User: The target is a DUF5659 domain-containing protein from Planctomycetaceae: MSRSVNVVAMVKDGERFVFLFDAESAPQLLQTFGHYAADPELNFTWYDAAVLSQRVRQLQAEAKETTTKFRRSA

The starting nanobody, numbered sequentially along its chain: QVKLEESGGGLVQAGGSLRLSCAASGRTSSINAMGWFRQTPGKERELVAAILWDGDITHYADSVKGRFTISRDNAKSTVYLQMNSLKPEDTAVYYCAALVLRTGSEYWGPGTQVTVSS

A model of the two together, with the target as the first chain:
Amino acid sequence: MSRSVNVVAMVKDGERFVFLFDAESAPQLLQTFGHYAADPELNFTWYDAAVLSQRVRQLQAEAKETTTKFRRSA
Amino acid sequence: QVKLEESGGGLVQAGGSLRLSCAASGRTSSINAMGWFRQTPGKERELVAAILWDGDITHYADSVKGRFTISRDNAKSTVYLQMNSLKPEDTAVYYCAALVLRTGSEYWGPGTQVTVSS
Repeated sequence: MSRSVNVVAMVKDGERFVFLFDAESAPQLLQTFGHYAADPELNFTWYDAAVLSQRVRQLQAEAKETTTKFRRSA
Repeated sequence: QVKLEESGGGLVQAGGSLRLSCAASGRTSSINAMGWFRQTPGKERELVAAILWDGDITHYADSVKGRFTISRDNAKSTVYLQMNSLKPEDTAVYYCAALVLRTGSEYWGPGTQVTVSS
């Protein structure tokens, strides 16, 4: 079964944070955001983690809506 | 505006438990996330735990994972930090914080002292 791959990214002070995920890996990614926010060596705050987490959740919801529409119209 | 007030701090022996509460008042419907930070003298605040309103997604620092649990009360704008198996290293001032992502605003409580004696 084909799975959608999604990207979330952030550029902060010349540093790039790019993450790829699918439905199976999304829970691990959300935990990674928290670990990054807790790491004092990273320029990555809990605000950044909250923004990215919300975006991951939104992308997951949009993917589910798209799948439902395709099956219903078929 | 959002106002935050912590409670539940105090002195506890190593291995013991405490439950912190943070009550939010004011424009609480705009809050997107709440969390707990801690700070010892001479160090920067560090994130301990956070909970995002959308989906109740939780985040924890590695140093507290498995020992601390963040939760929220569905009936009010209150979050809790259950702290079990406390260690002297957990001694700090614990701050509650709230995020309003639409405006980029952060709100902070005055802090509550947690002291874990060996």

All structures and binding effects here are computed, with no experimental measurements behind them.

Does G55A+I57F make the association less stable?

Reply: No, predicted stability is about the same, so the starting design remains the running best. In CDR2, Ala55 grazes target Arg57 as glycine did, while Phe57 keeps isoleucine's contact with target Leu30 but loses Arg57. Binder His59 gains target His35 and binder Leu47 loses target Ala37, so the changes may cancel.

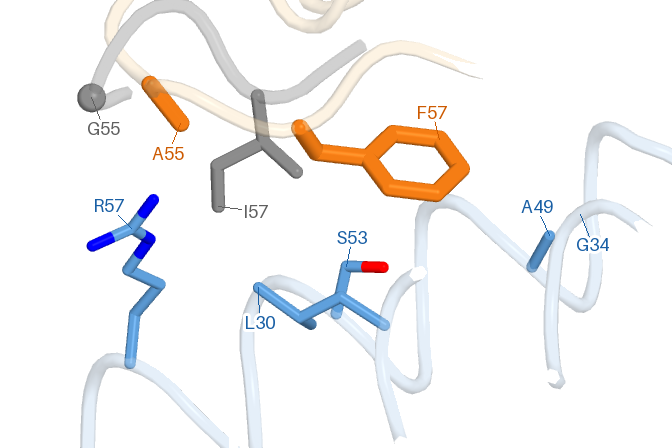
G55A+I57F near target Leu30 and Arg57, with old side chains gray, new ones orange and target residues blue. These views use one predicted model apiece and draw its polar contacts as dashes; the description keeps to bonds found in a majority of the models.

User: Would A33I be worth keeping?

Reply: No, predicted binding declines. Ala33 in CDR1 lightly touches target Trp46, and isoleucine leaves the binder without a reliable pose. A branched side chain may be too bulky beside that ring.

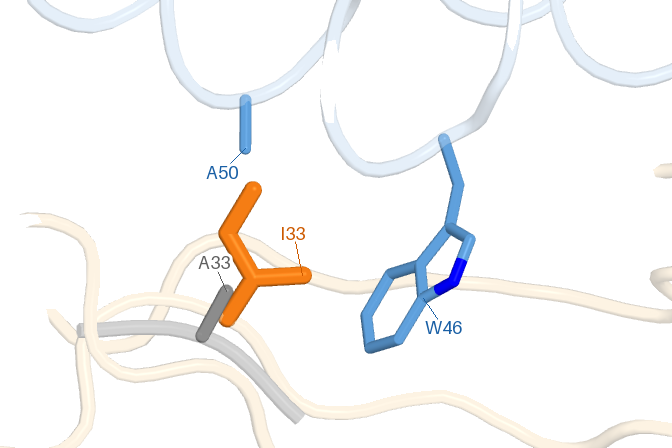
A33I with target Trp46 and Ala50.

User: How does A50P+G55A+I57F+G104E affect the thermodynamic favourability of binding?

Reply: It is predicted to go up, making this mutant the running best. In CDR3, Glu104 rests against target Tyr47, which glycine hardly reached. In CDR2, Pro50 touches target Trp46 more lightly than alanine did, Ala55 gains a backbone hydrogen bond to target Arg57, and Phe57 trades Arg57 for target Gln31. Since G55A+I57F alone changed little, the gain probably needs Pro50, Glu104 or both.

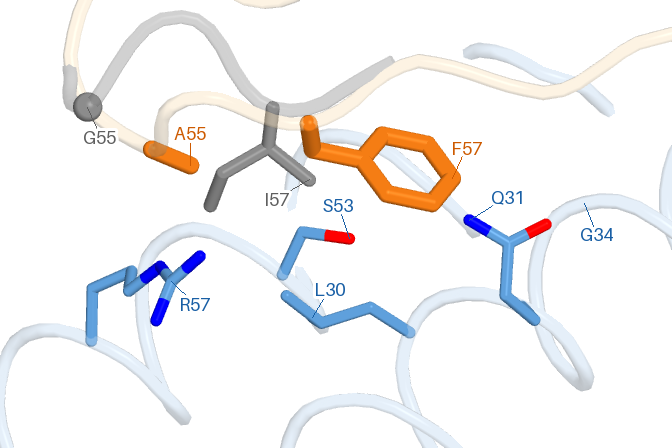
G55A and I57F with target Leu30, Gln31 and Arg57.

User: Is N32T+F57A+T58P+E106T an upgrade or a downgrade?

Reply: A predicted downgrade. Ala57 loses target Leu30, and Thr106 gives up the hydrogen bond and close fit that CDR3's Glu106 had with target Trp46. Pro58, which has no backbone NH, loses threonine's backbone hydrogen bond to target Gln31. Thr32 stays peripheral. The losses seem to outweigh a few contacts gained elsewhere, though no single swap can be blamed.

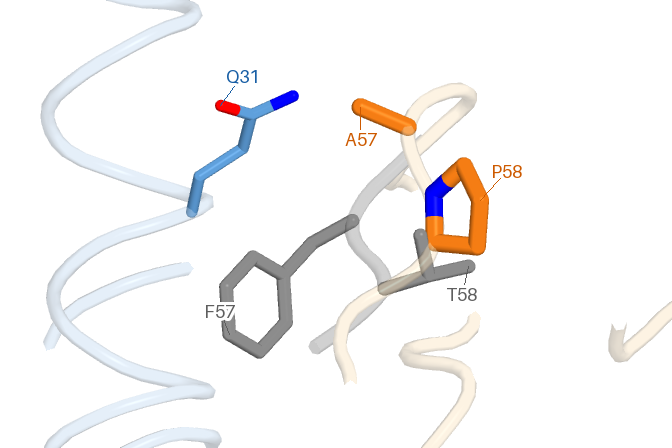
F57A and T58P near target Gln31, with the old binder laid onto the new pose.

User: Would N32L+D56T+T58I+L99I strengthen the grip?

Reply: No, the predicted grip is far weaker, with no dependable pose. Binder Asn32 and Asp56 only skimmed the target, whereas Thr58 bonded through its backbone to target Gln31, and Leu99 in CDR3 lay against target Trp46 and Tyr47. Isoleucine branches closer to the backbone and might fit those rings poorly, but any of the swaps could contribute.

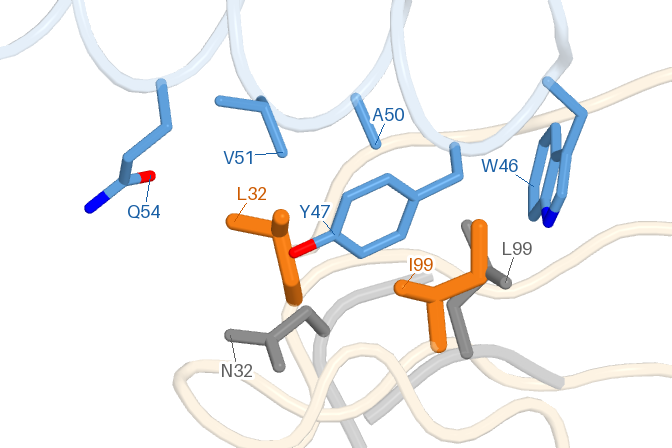
L99I and N32L with target Trp46, Tyr47 and Gln54.

User: Up, down or flat: how does L52Y affect binding?

Reply: Up, by a large predicted margin, and it becomes the running best. Leucine in this CDR2 position touched target Ala50, while tyrosine covers both Ala49 and Ala50. Binder Ala55 and Phe57 also reach target Ser53, although Phe57 leaves target Gln31. The small alanines probably leave room for a broad ring to lie against the helix.

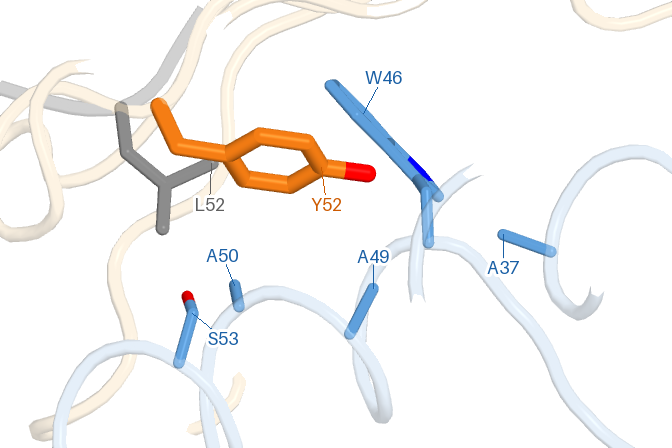
L52Y with target Ala49, Ala50 and Ser53.

User: Does F57I+H59S make the association less stable?

Reply: Yes, it is predicted to be far less stable. Ile57 keeps target Leu30 but exchanges Ser53 for Gln31. His59 in CDR2 lay against target Gly34 and His35 and hydrogen-bonded to the His35 backbone, whereas the shorter serine touches and bonds to Gly34 alone. Removing both rings probably leaves this helix less well covered.

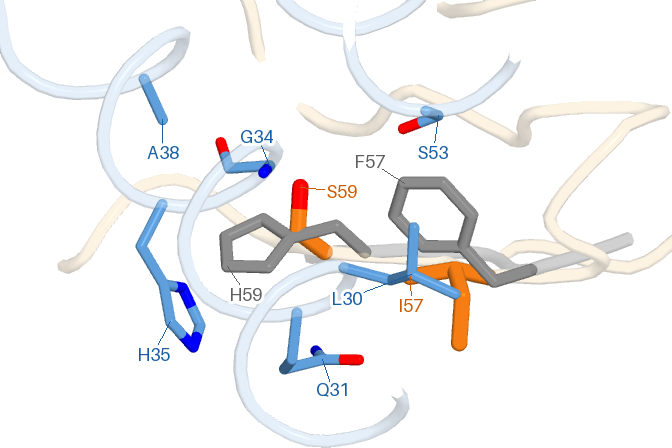
F57I+H59S with target Leu30, Gly34, His35 and Ser53.

User: Would H59V+E104F be worth adopting?

Reply: No, predicted binding declines sharply. Val59 still meets target Gly34 and His35, but its side chain cannot make histidine's hydrogen bond. Phe104 only brushes target Tyr47, where glutamate sat closely. Binder Asp54 and Ala55 also lose hydrogen bonds, so the disturbance appears to spread along CDR2.

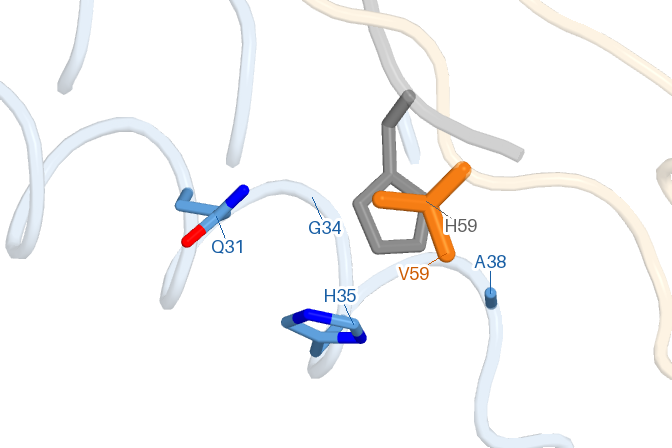
H59V with target Gly34 and His35.

User: How does Y52L+F57L+L99F+L101I affect the favourability of binding?

Reply: It goes down steeply in the prediction, and no clear pose emerges. The mutant undoes the helpful Tyr52, removes the Phe57 ring and reshapes both CDR3 leucines, including Leu101, which nestled against target Tyr47, Ala50 and Val51. Every replacement is hydrophobic, suggesting that shape matters as well as greasiness.

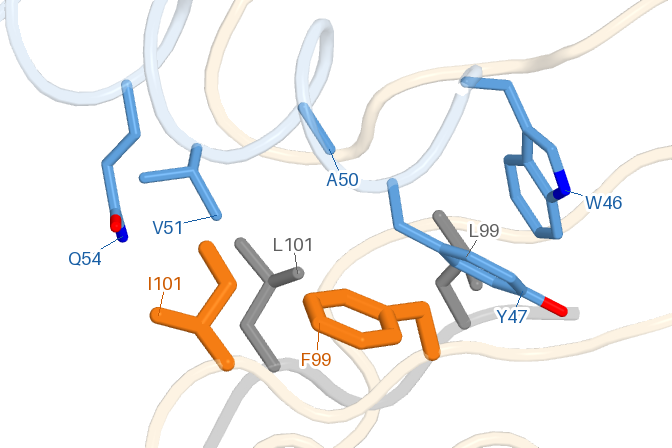
L99F and L101I with target Trp46, Tyr47, Ala50 and Val51.

User: Is R102A an upgrade or a downgrade?

Reply: Neither; it is a predicted sideways move, and the running best keeps Arg102. Neither side chain makes lasting contact with the target from this CDR3 position, which may be why losing the charge matters little.

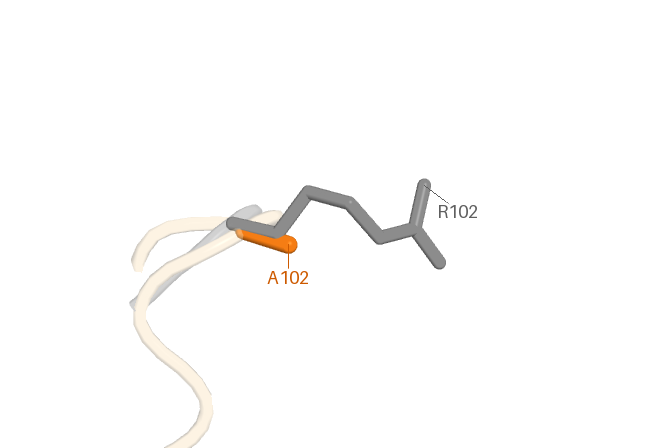
R102A, with no target residue close enough to draw.

User: Would S105R strengthen the grip?

Reply: No, predicted binding stays roughly where it was, so Ser105 remains. Its CDR3 neighbours Glu104 and Glu106 touch the target, but neither serine nor the longer arginine finds a steady partner there.

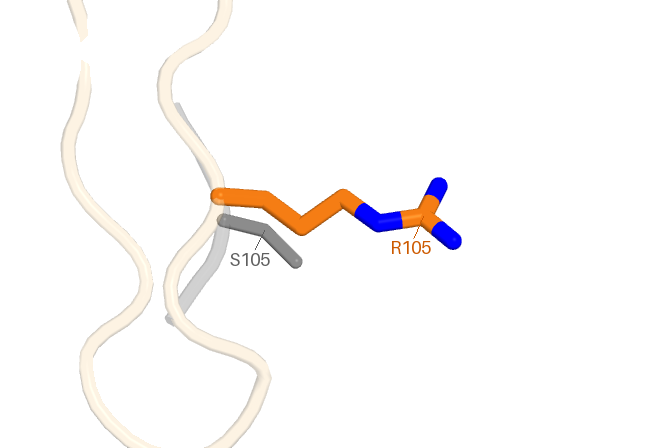
S105R, with no target residue close enough to draw.

User: Up, down or flat for L99P?

Reply: Down, by a large predicted margin, with no trustworthy pose. Proline cannot reach as far as leucine did toward target Trp46 and Tyr47, and its constrained backbone may also distort CDR3.

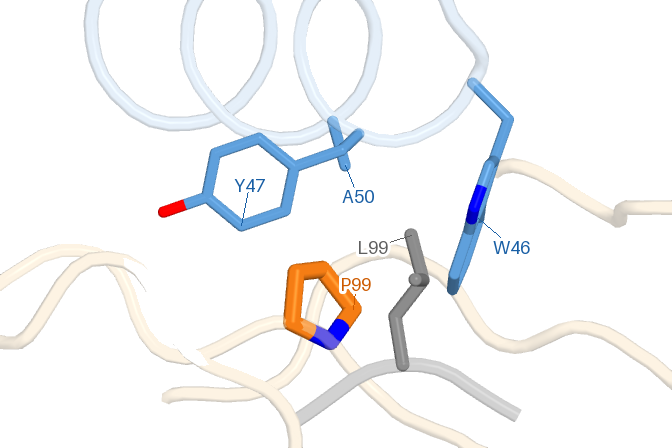
L99P with target Trp46 and Tyr47.

User: Does F57L make the association less stable?

Reply: Yes, the modelled association is less stable. Leucine retains target Leu30 but loses Ser53, and neighbouring binder Thr58 loses its backbone hydrogen bond to target Gln31. In this design, the phenylalanine ring seems better able to bridge the two target helices.

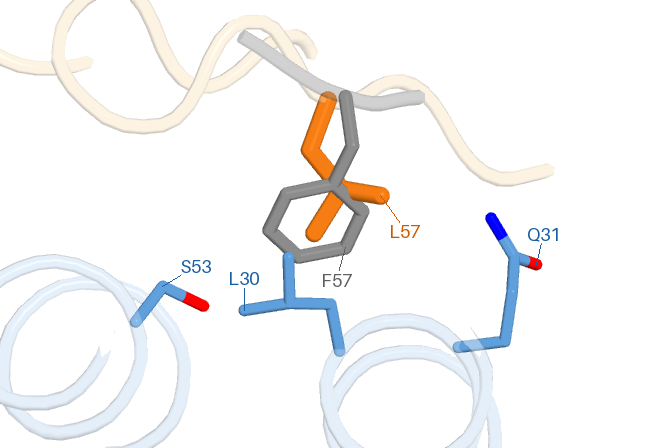
F57L with target Leu30, Gln31 and Ser53.

User: Would P50R+L99G be worth keeping?

Reply: No, predicted binding falls heavily and the pose becomes uncertain. Arginine puts a long, charged side chain where binder Pro50 just touched target Trp46, while glycine strips away Leu99's contact surface for target Trp46 and Tyr47. Crowding, a cavity or both could be responsible.

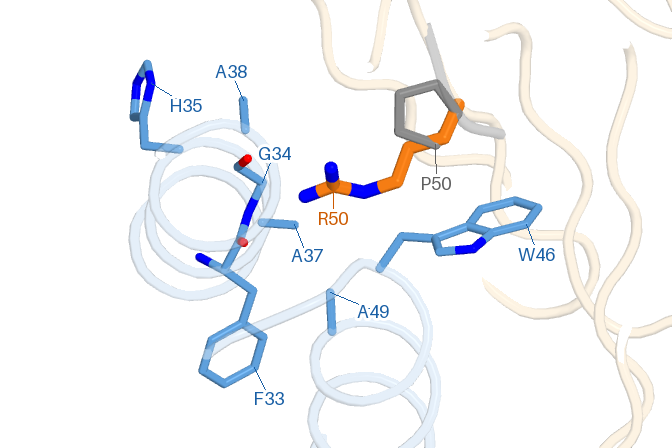
P50R near target Ala37, Trp46 and Ala49, with the mutant laid onto the earlier design's pose.

User: How does A33V+A97I affect the favourability of binding?

Reply: It is predicted to drop greatly, leaving no convincing pose. In the running best, Ala33 in CDR1 and Ala97 in CDR3 both sit against target Trp46. Enlarging them may narrow the space its ring occupies.

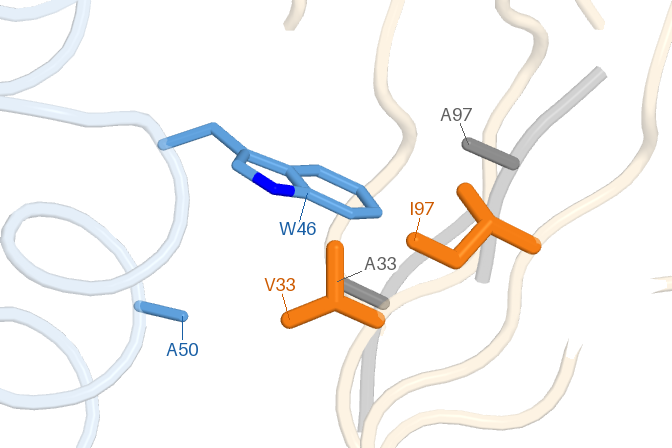
A33V+A97I with target Trp46 and Ala50.

User: Is A97I on its own an upgrade or a downgrade?

Reply: A large predicted downgrade, again without a reliable pose. This swap is enough to do the damage without Val33, probably because alanine's methyl group leaves room for target Trp46 and isoleucine does not.

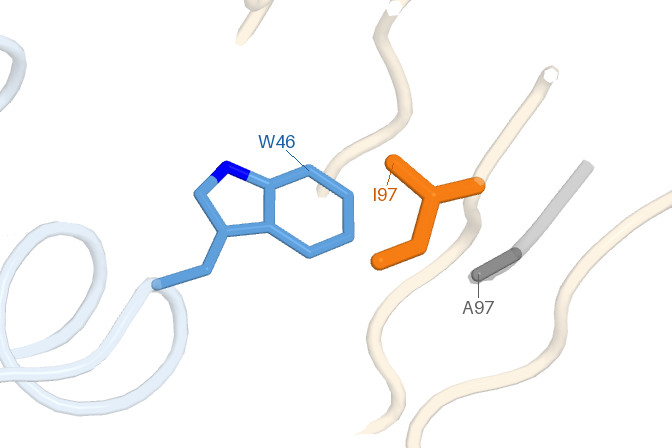
A97I with target Trp46.

User: Would D56Q+F57L strengthen the grip?

Reply: No, the predicted grip weakens greatly. Leu57 exchanges target Ser53 for Gln31, and binder His59 loses its hold on target His35. Gln56 skims target Arg57 as aspartate did. The decline exceeds that of F57L alone, perhaps because a negative charge near that arginine is gone, though the contacts show no salt bridge.

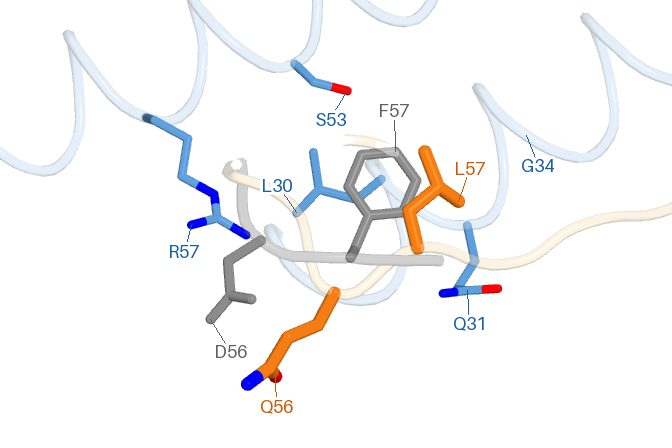
D56Q+F57L with target Leu30, Gln31, Ser53 and Arg57.

User: Up, down or flat for W53V+D54K?

Reply: Up in the prediction, making this the running best. Neither tryptophan nor valine at binder position 53 steadily touches the target. Lys54 replaces aspartate's hydrogen bond to target Gln54 with side-chain packing. Binder Asn32 now hydrogen-bonds to Gln54, Ala55 rests against it, and the Asp56 backbone bonds to target Arg57. CDR2 may be settling more closely, but the credit belongs to the pair.

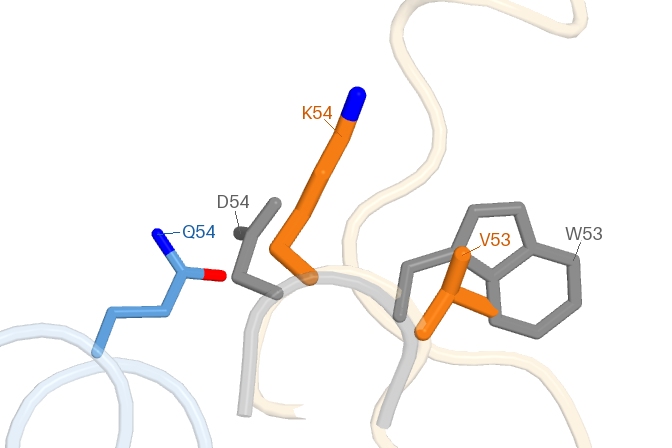
W53V+D54K with target Gln54.

User: Which design is best overall, and what does this target want from a binder?

Reply: The best carries A50P+L52Y+W53V+D54K+G55A+I57F+G104E. It is predicted to bind far better than the start, with a confidently modelled interface: QVKLEESGGGLVQAGGSLRLSCAASGRTSSINAMGWFRQTPGKERELVAPIYVKADFTHYADSVKGRFTISRDNAKSTVYLQMNSLKPEDTAVYYCAALVLRTESEYWGPGTQVTVSS

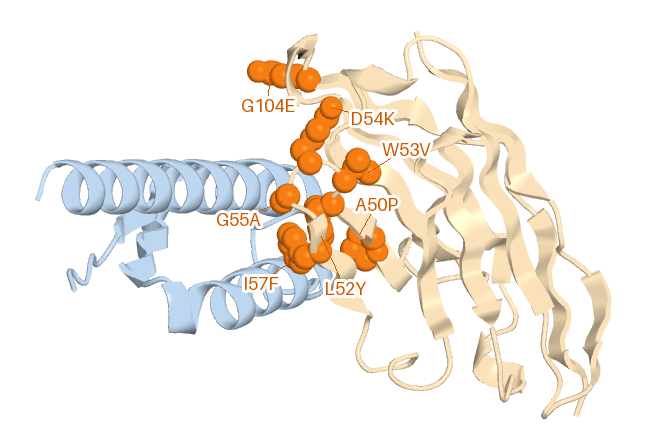
The whole final complex, with the target pale blue, the binder pale orange and side chains that differ from the start as orange spheres.

The predictions favor a close-fitting pocket around target Trp46. Binder Ala33 and Ala97 should stay small, alongside framework Phe37, Pro50 and the hydrogen-bonding Glu106. Binder Leu99 and Leu101 carry the hydrophobic surface on to target Tyr47 and Val51, with Glu104 flanking Tyr47.

In CDR2, they favor rings against the helices: Tyr52 over target Ala49 and Ala50, Phe57 between target Leu30 and Ser53, and His59 bonded to the target His35 backbone, although His59 was only changed together with other residues. Binder positions 55, 56 and 58 add backbone hydrogen bonds to target Arg57 and Gln31, and the Val53 and Lys54 pair accompanies fuller contact with target Gln54.

They argue against bulk at binder positions 33 and 97, replacing Leu99, or trading the rings at 52, 57 and 59 for smaller side chains. The swaps tried at binder positions 102 and 105 make little predicted difference.